Biochemist: What surface does the binder cover on our target, a bacterial BrnT family toxin?

The target sequence is: MVYKGRQITFEEACSTFFDDYAVTIEDIGHYDEQRLLTTGMSKDFRLLTVVWVESNDTFRLITAFEPTKDQQRRYEYAKRNS

The starting nanobody, numbered sequentially rather than by an antibody scheme, is: QVKLEESGGGLVQAGRSLRLSCAASEHISSLGLIGWFRQAPGKERESVAVIINKLGKSSYADSVKGRFTISRDNAKKTLYLQMNSLKPEDTAVYYCAAMDRRNGYDFSWGQGTQVTVSS

Modelled complex:
């Protein structure tokens, strides 16, 4: 996956799921399927937000990007209070 | 580091099936992610199918959905890719790859196995 500013590979996006401090929330407001946002540290030591959907035994990555300031703050707050 | 070795590639007619195997040096369930990737000549490597053990879920590329099935046998430390209804566009070197805790969450890659689909 490639985004404005930086290339983010599928591998790197997936690596965020293995950050013990990753924060996952529902993406409110966009709506044929319930999207999730996971913000976590990647294997390349940069914080990413990954947009994904899940169903039964599968998942699908939609996109990944550098976190917003709010997403960054949420991650840092959760990490400090864990 | 986990060591990965692919097998099962070869030349096959379009419309037929092939099963790839990936032997791992560790139990599949102890890895964070394991999956199949491919690279066709002149193209970038792309994901084909992955299992994320932490999520208990699999993901497939749109181009293979419904035709390919990823599976594992944890006791045999083996990952499989069942490839049905093969097309010439599936021609590529197929790699097994895993994220290994001992490798700092970096990916370990196998050597690759060639799949060639003739019309």
């Amino acid at each position: 996956m490639v985004y404005k500013g930086r290339q983010i590979t599928f591998e790197e996006a997936c690596s965020t799921f293995f950050d013990d401090y990753a924060v996952t929330i529902e993406d409110i407001g966009h709506y044929d399927e319930q999207r999730l946002l996971t913000t976590g540290m990647s294997k390349d030591f940069r914080l990413l937000t990954v947009v994904w959907v899940e169903s039964n035994d599968t998942f699908r990555l939609i996109t990944a990007f550098e976190p917003t300031k709010d997403q960054q703050r949420r991650y840092e707050y959760a990490k400090r209070n864990s | 580091q986990v060591k990965l070795e692919e097998s099962g590639g070869g030349l096959v007619q379009a419309g037929r099936s092939l099963r790839l195997s990936c032997a791992a040096s560790e139990h599949i369930s102890s890895l964070g992610l394991i999956g199949w990737f491919r690279q066709a000549p002149g193209k970038e490597r792309e994901s084909v199918a992955v299992i994320i053990n932490k999520l208990g879920k699999s993901s497939y590329a749109d181009s293979v959905k419904g035709r390919f099935t990823i599976s594992r046998d944890n006791a045999k430390k083996t990952l499989y890719l069942q490839m049905n209804s093969l097309k010439p566009e599936d021609t590529a070197v197929y790699y097994c790859a895993a994220m290994d805790r001992r490798n700092g969450y970096d990916f370990s890659w196998g050597q690759g196995t060639q799949v060639t689909v003739s019309s």

Structural biologist: It covers a largely hydrophobic patch, formed by the target's helical Phe10, Cys14, Phe17 and Phe18 and strand residues Trp52 and Phe59, with charged residues nearby. All the structures and binding changes we discuss are computational predictions, not experimental observations.

Biochemist: Is the binder's Leu55Glu variant, in CDR2, worse at binding than the starting design?

Structural biologist: Yes, it is predicted to be far worse. Leu55 rests against the target's Phe17, Trp52 and Phe59, while the mutant has no reliable placement. Burying a carboxylate among aromatic rings is probably costly. The starting design remains the current lead.

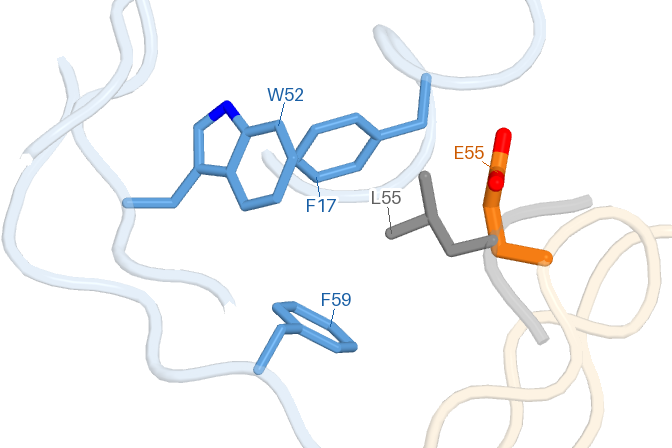
Leu55Glu beside target Phe17, Trp52 and Phe59, with the old side chain gray, the new one orange and target residues blue. In every panel, a dashed line is a polar contact in that particular model; the discussion ignores those that don't recur across predictions.

Biochemist: True or false: Gly32Leu and Leu33Lys in CDR1, with Phe107Ile in CDR3, strengthen binding.

Structural biologist: False; predicted binding gets much weaker, with no convincing complex. In the current lead, Gly32 grazes target Phe18, Leu33 covers target Cys14 and Phe18, and Phe107 meets target Glu11 and Lys43. Lysine on a hydrophobic patch is a plausible culprit, but the mutations are not separated.

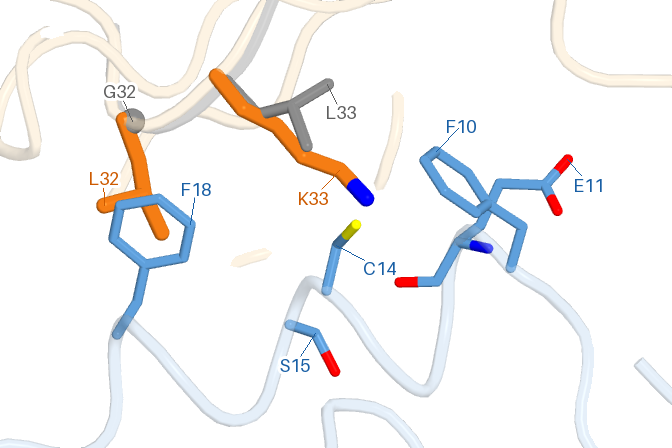
Leu33Lys and Gly32Leu laid onto the earlier design's pose, near target Cys14, Ser15 and Phe18.

Biochemist: For binding, is Ile52Asn in CDR2 an upgrade or a downgrade?

Structural biologist: A large predicted upgrade, and this design becomes the current lead. Ile52 touches the target's Cys14, Phe17, Phe18 and Phe59, whereas asparagine keeps only Phe59. The contacts do not explain why a polar residue with less packing does so much better.

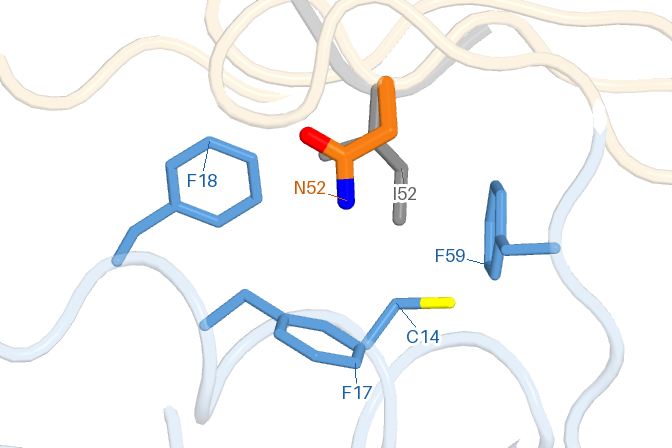
Ile52Asn with target Cys14, Phe17, Phe18 and Phe59.

Biochemist: What consequence does Arg101Ser in CDR3 have for binding?

Structural biologist: Essentially none is predicted, so it is not kept. Arginine only brushes target Phe18, and serine settles against it. Elsewhere, binder Arg45 gains a salt bridge to target Glu11, while binder Leu33 loses contact with Phe18. These changes may offset each other.

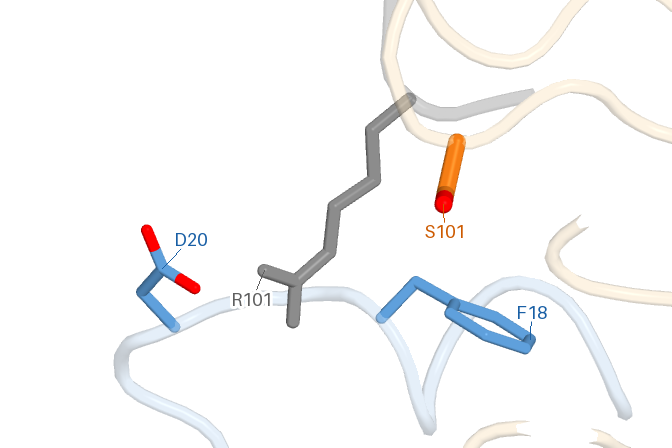
Arg101Ser with target Phe18 and Asp20.

Biochemist: Is Arg101Leu likely to hurt the interaction?

Structural biologist: No, the modelled interaction stays about the same, and arginine remains. Leucine packs against target Phe18 more than arginine does, but extra hydrophobic contact from this position seems to add little.

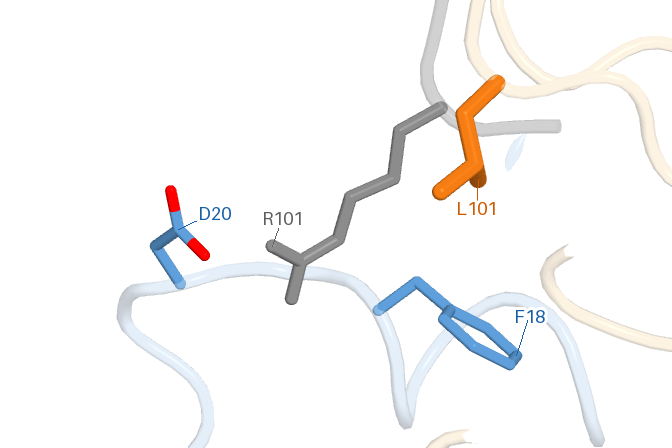
Arg101Leu with target Phe18 and Asp20.

Biochemist: Is the design with Leu33Lys, Ser59Arg and Asp106Gly worse at binding than the current lead?

Structural biologist: Yes, far worse by prediction, and its position on the target is uncertain. The mutations replace Leu33 over target Cys14 and Phe18, CDR2's Ser59, which hydrogen bonds to the backbone of target Phe59, and CDR3's Asp106, which forms a salt bridge with target Lys43. Any of these could matter.

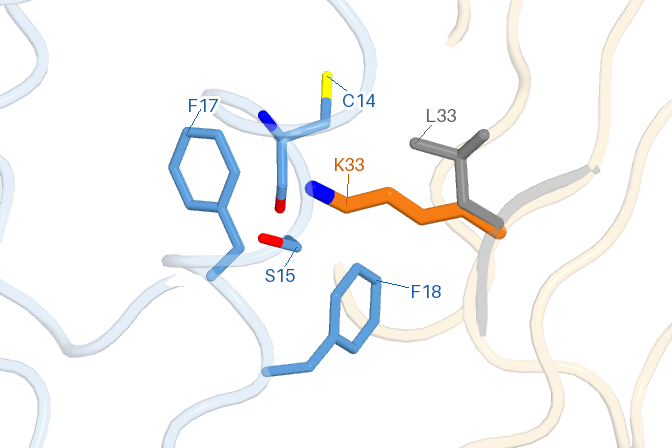
Leu33Lys laid onto the earlier design's pose, near target Cys14, Ser15, Phe17 and Phe18.

Biochemist: True or false: Val50Thr in CDR2 strengthens binding.

Structural biologist: False; computed binding gets weaker. Val50 contacts the target's Phe10 and Phe59, while threonine retains only Phe10. It has a similar shape but swaps a methyl for a hydroxyl, which probably suits these rings less. A salt bridge gained between binder Arg45 and target Glu11 does not compensate.

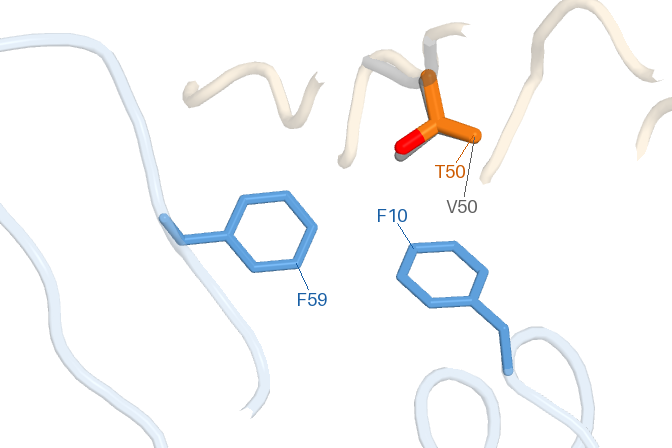
Val50Thr with target Phe10 and Phe59.

Biochemist: Is combining Ser58Gly, Asp106Arg and Phe107Leu an upgrade or a downgrade?

Structural biologist: A large predicted downgrade. Glycine preserves Ser58's backbone hydrogen bonds from CDR2 to target Asp57 and Phe59. Arg106 gains a salt bridge to target Asp44, but puts a positive charge beside target Lys43, formerly the aspartate's partner. Leu107 keeps target Glu11 but loses Lys43, and binder Lys54 loses its hydrogen bond to the backbone of target Phe17. Disruption around Lys43 may contribute, though no mutation is isolated.

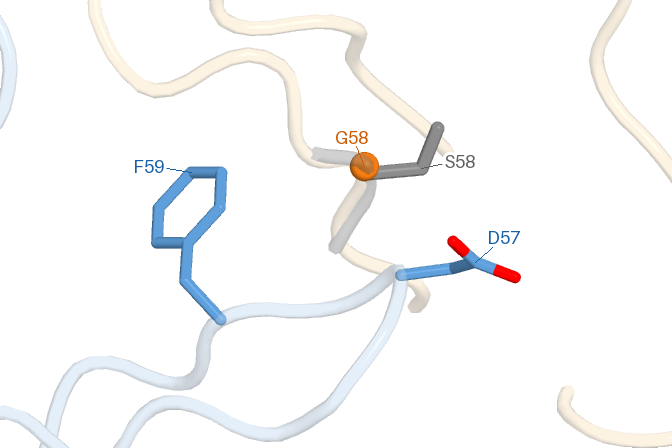
Ser58Gly with target Asp57 and Phe59.

Biochemist: What do Val50Ile, Leu55Glu and Ser58Ile together do to binding?

Structural biologist: Predicted binding becomes much weaker, with no dependable arrangement of the chains. In the current lead, Val50 and Leu55 cover the target's aromatic rings and Ser58 pairs with its backbone. Leu55Glu is very damaging alone in the starting design, so it may be enough here.

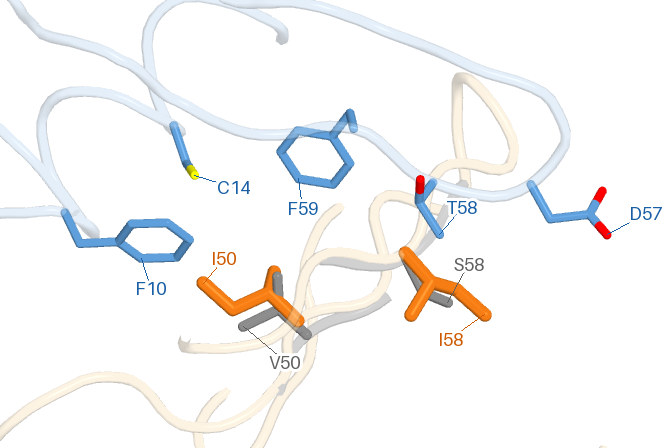
Ser58Ile and Val50Ile laid onto the earlier design's pose, near target Phe10, Asp57 and Phe59.

Biochemist: Is Arg101Lys likely to hurt the interaction?

Structural biologist: No, it is expected to stay about the same, and the current lead stands. Lysine keeps the positive charge, but arginine's glancing touch on target Phe18 gives way to no lasting contact. Position 101 appears tolerant in this background.

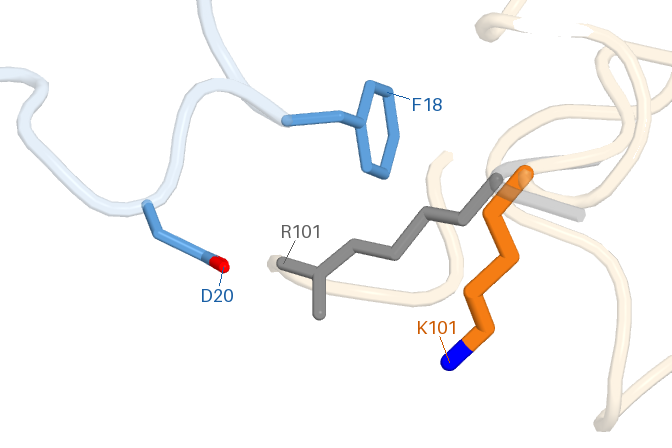
Arg101Lys with target Phe18 and Asp20.

Biochemist: Is the Tyr105Arg variant, in CDR3, worse at binding than the current lead?

Structural biologist: No, it is predicted to be better, and becomes the current lead, retaining Ile52Asn. Tyrosine lies against target Phe18. Arginine keeps that contact and adds hydrogen bonds to the backbone of target Ser15, Met41 and Ser42. Its long side chain ends in a group well suited to donating hydrogen bonds to carbonyls, which probably explains the gain.

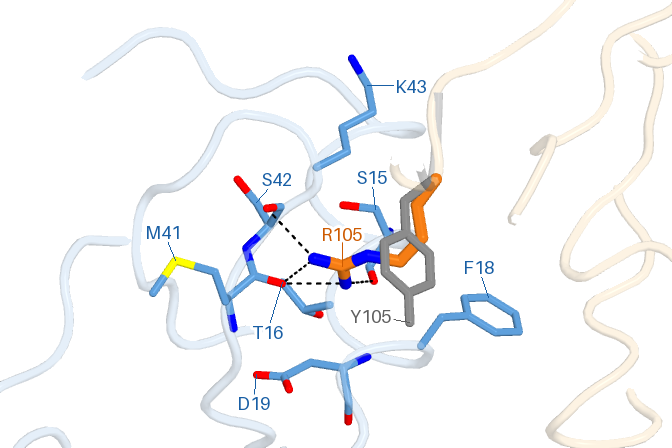
Tyr105Arg with target Ser15, Phe18, Met41 and Ser42.

Biochemist: True or false: Phe107His strengthens binding.

Structural biologist: False; modelled binding gets much weaker. Histidine still meets the target's Glu11 and Lys43, but its smaller, more polar ring may cover their aliphatic portions less well. Binder Arg105 also shifts onto target Phe45, losing its Phe18 contact and its hydrogen bonds to Met41 and Ser42, so part of the cost may be indirect.

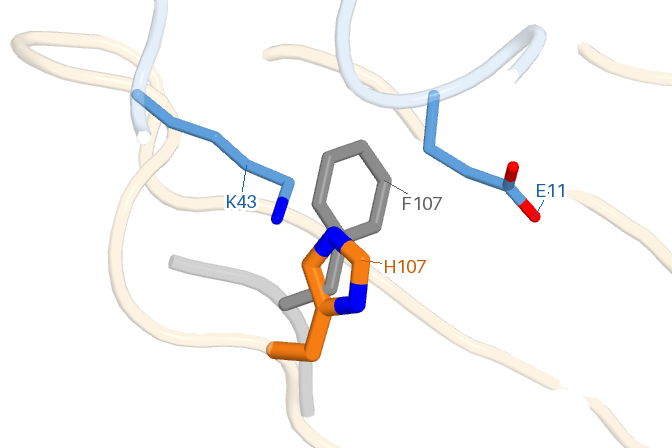
Phe107His with target Glu11 and Lys43.

Biochemist: Are Asn52Trp, Lys54Ile and Ser59Leu together an upgrade or a downgrade?

Structural biologist: A steep predicted downgrade, without a trustworthy bound structure. In the current lead, Asn52 touches target Phe18 and Phe59, while Lys54 and Ser59 hydrogen bond to the target backbone at Phe17 and Phe59, respectively. Isoleucine and leucine side chains cannot make such bonds, and tryptophan may crowd the site, but their separate effects are unknown.

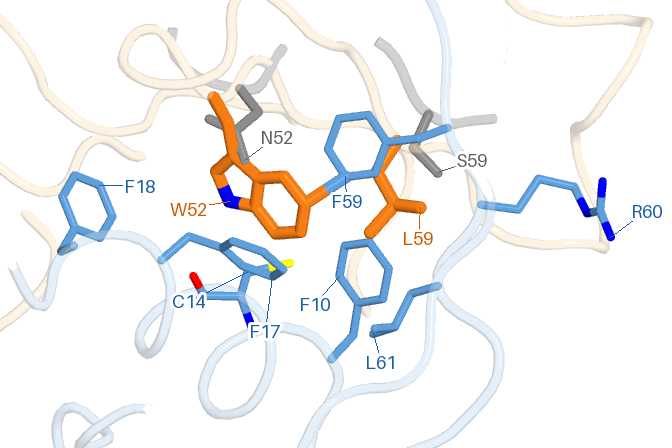
Asn52Trp and Ser59Leu with target Phe10, Phe17, Phe18 and Phe59.

Biochemist: What consequence does Leu33Met have for binding?

Structural biologist: Predicted binding is essentially unchanged, so the current lead keeps leucine. Methionine covers the same target residues, Cys14 and Phe18, suggesting that another hydrophobic side chain of similar size can do this job.

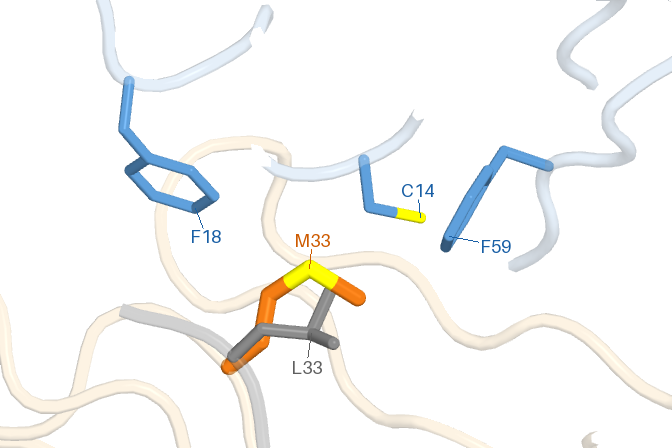
Leu33Met with target Cys14, Phe18 and Phe59.

Biochemist: Are Gly32Tyr, Arg105Trp and Asp106Gln likely to hurt the interaction?

Structural biologist: Yes, they are predicted to hurt it badly. Tyr32 gains packing against target Phe18, and Trp105 spreads over target Phe18, Asp19, Met41, Ser42 and Lys43. However, arginine's hydrogen bonds to the target backbone disappear, and Gln106 hardly reaches Lys43, where aspartate makes a salt bridge. The added packing apparently cannot replace those polar interactions.

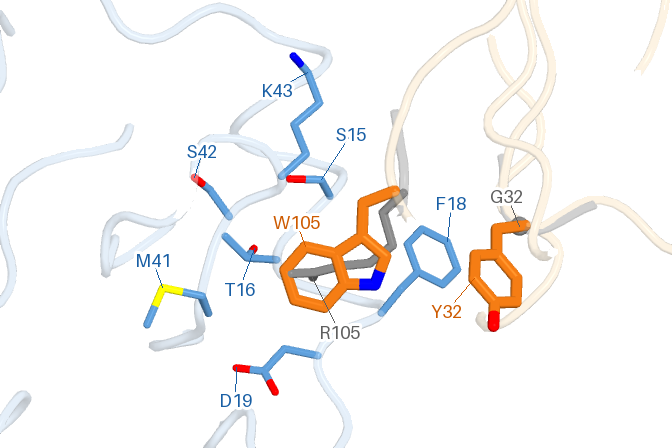
Arg105Trp and Gly32Tyr with target Phe18, Asp19, Met41, Ser42 and Lys43.

Biochemist: Is the design with Leu33Lys, Asp106Asn and Phe107Leu worse at binding than the current lead?

Structural biologist: Yes, it is computed to be far worse, and its contacts cannot be assigned reliably. It alters the binder's cover over target Cys14 and Phe18, its salt bridge to Lys43 and its packing against Glu11 and Lys43. Leu33Lys again accompanies a poor result, though always alongside other mutations.

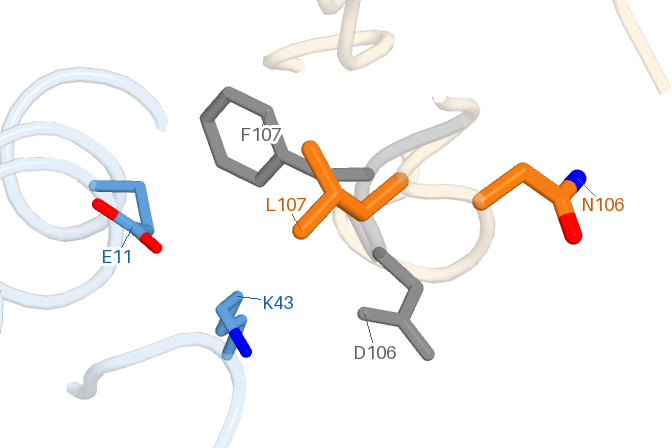
Phe107Leu and Asp106Asn laid onto the earlier design's pose, near target Glu11 and Lys43.

Biochemist: True or false: Val50Ile alone strengthens binding.

Structural biologist: False; predicted binding gets weaker. Like threonine, isoleucine keeps target Phe10 but loses valine's contact with target Phe59. Since both a more polar and a larger replacement fall short, the site seems to select for size as well as hydrophobicity.

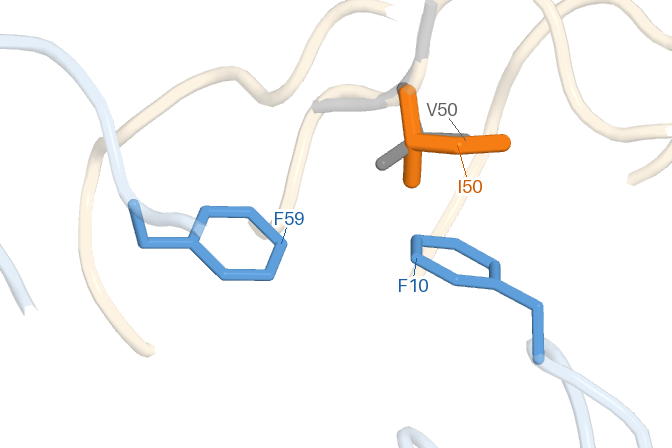
Val50Ile with target Phe10 and Phe59.

Biochemist: Is combining Asn52Lys, Arg101Gln and Gly104Asn an upgrade or a downgrade?

Structural biologist: A large predicted downgrade, with no well-defined binding mode. In the current lead, Asn52 contacts target Phe18 and Phe59, Arg101 now rests on Phe18, and CDR3's Gly104 skims target Lys43. A charge at position 52 may sit poorly among the rings, or losing glycine may strain the loop; this design cannot distinguish them.

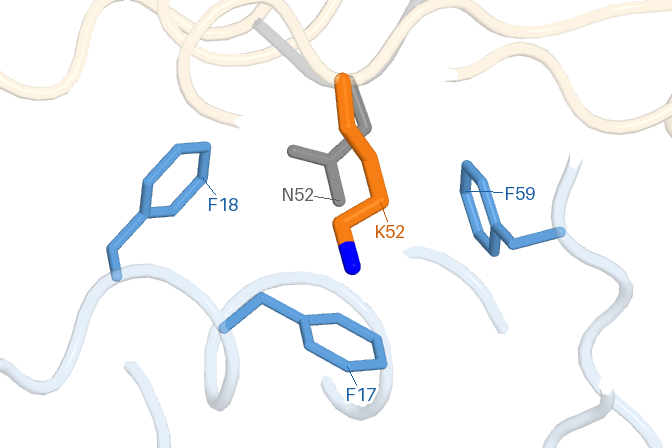
Asn52Lys with target Phe17, Phe18 and Phe59.

Biochemist: What do Gly32Leu, Leu33Met and Asp106Asn together do to binding?

Structural biologist: Predicted binding becomes stronger, making this the current lead. Leu32 packs against target Phe18, which glycine only grazes, and Met33 keeps target Cys14 and Phe18. Asn106 exchanges the salt bridge to target Lys43 for a hydrogen bond. Elsewhere, binder Met99 gains target Cys14, binder Arg101 hydrogen bonds to the Phe18 backbone, and binder Phe107 loses Lys43. Fuller coverage of Phe18 is a plausible reason, but only Leu33Met appears alone, with little effect, so the credit belongs to the combination.

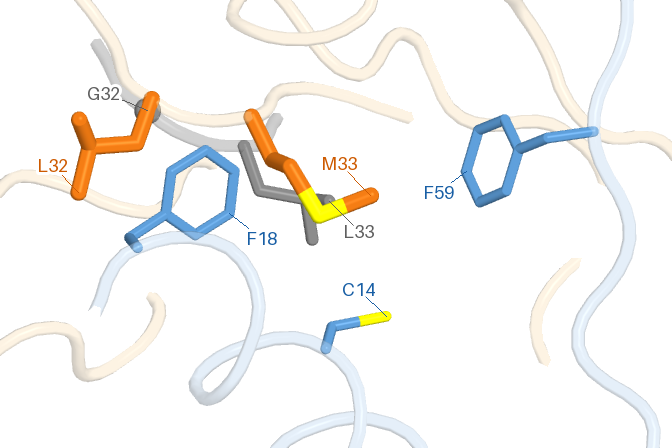
Leu33Met and Gly32Leu with target Cys14, Phe18 and Phe59.

Biochemist: Which design is best overall?

Structural biologist: The one carrying Gly32Leu, Leu33Met, Ile52Asn, Tyr105Arg and Asp106Asn. It is predicted to bind far better than the starting design, with a confidently modelled interface.

Its sequence is: QVKLEESGGGLVQAGRSLRLSCAASEHISSLLMIGWFRQAPGKERESVAVINNKLGKSSYADSVKGRFTISRDNAKKTLYLQMNSLKPEDTAVYYCAAMDRRNGRNFSWGQGTQVTVSS

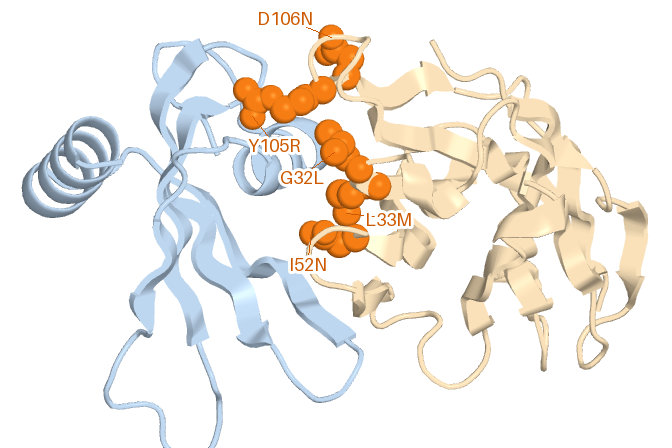
The whole final complex, with the target pale blue, the binder pale orange and side chains that differ from the start as orange spheres.

Biochemist: What does this target want from a binder?

Structural biologist: The predictions favor well-fitted hydrophobic side chains over its aromatic patch. On the binder, that means valine at 50, leucine at 55 and leucine or methionine at 33, with leucine at 32 as part of the best combination. Phenylalanine is favored at 107, against target Glu11. More hydrophobicity is not always better, since asparagine is strongly preferred to isoleucine at 52.

They also favor hydrogen bonds to the target backbone, notably from arginine at 105. The binder's Lys54, Lys57, Ser58 and Ser59 make such bonds in both the starting and best designs, with Lys57 also pairing with target Glu54, though their individual worth is not isolated. Aspartate or asparagine at 106 can engage target Lys43, and position 101 tolerates several side chains in an earlier lead.

The predictions argue against glutamate at 55, threonine or isoleucine at 50, and histidine at 107. With less certainty, because the evidence comes from combined mutations, they also disfavor lysine at 33 or 52, a positive charge at 106, and trading hydrogen bonds to the target backbone for hydrophobic bulk.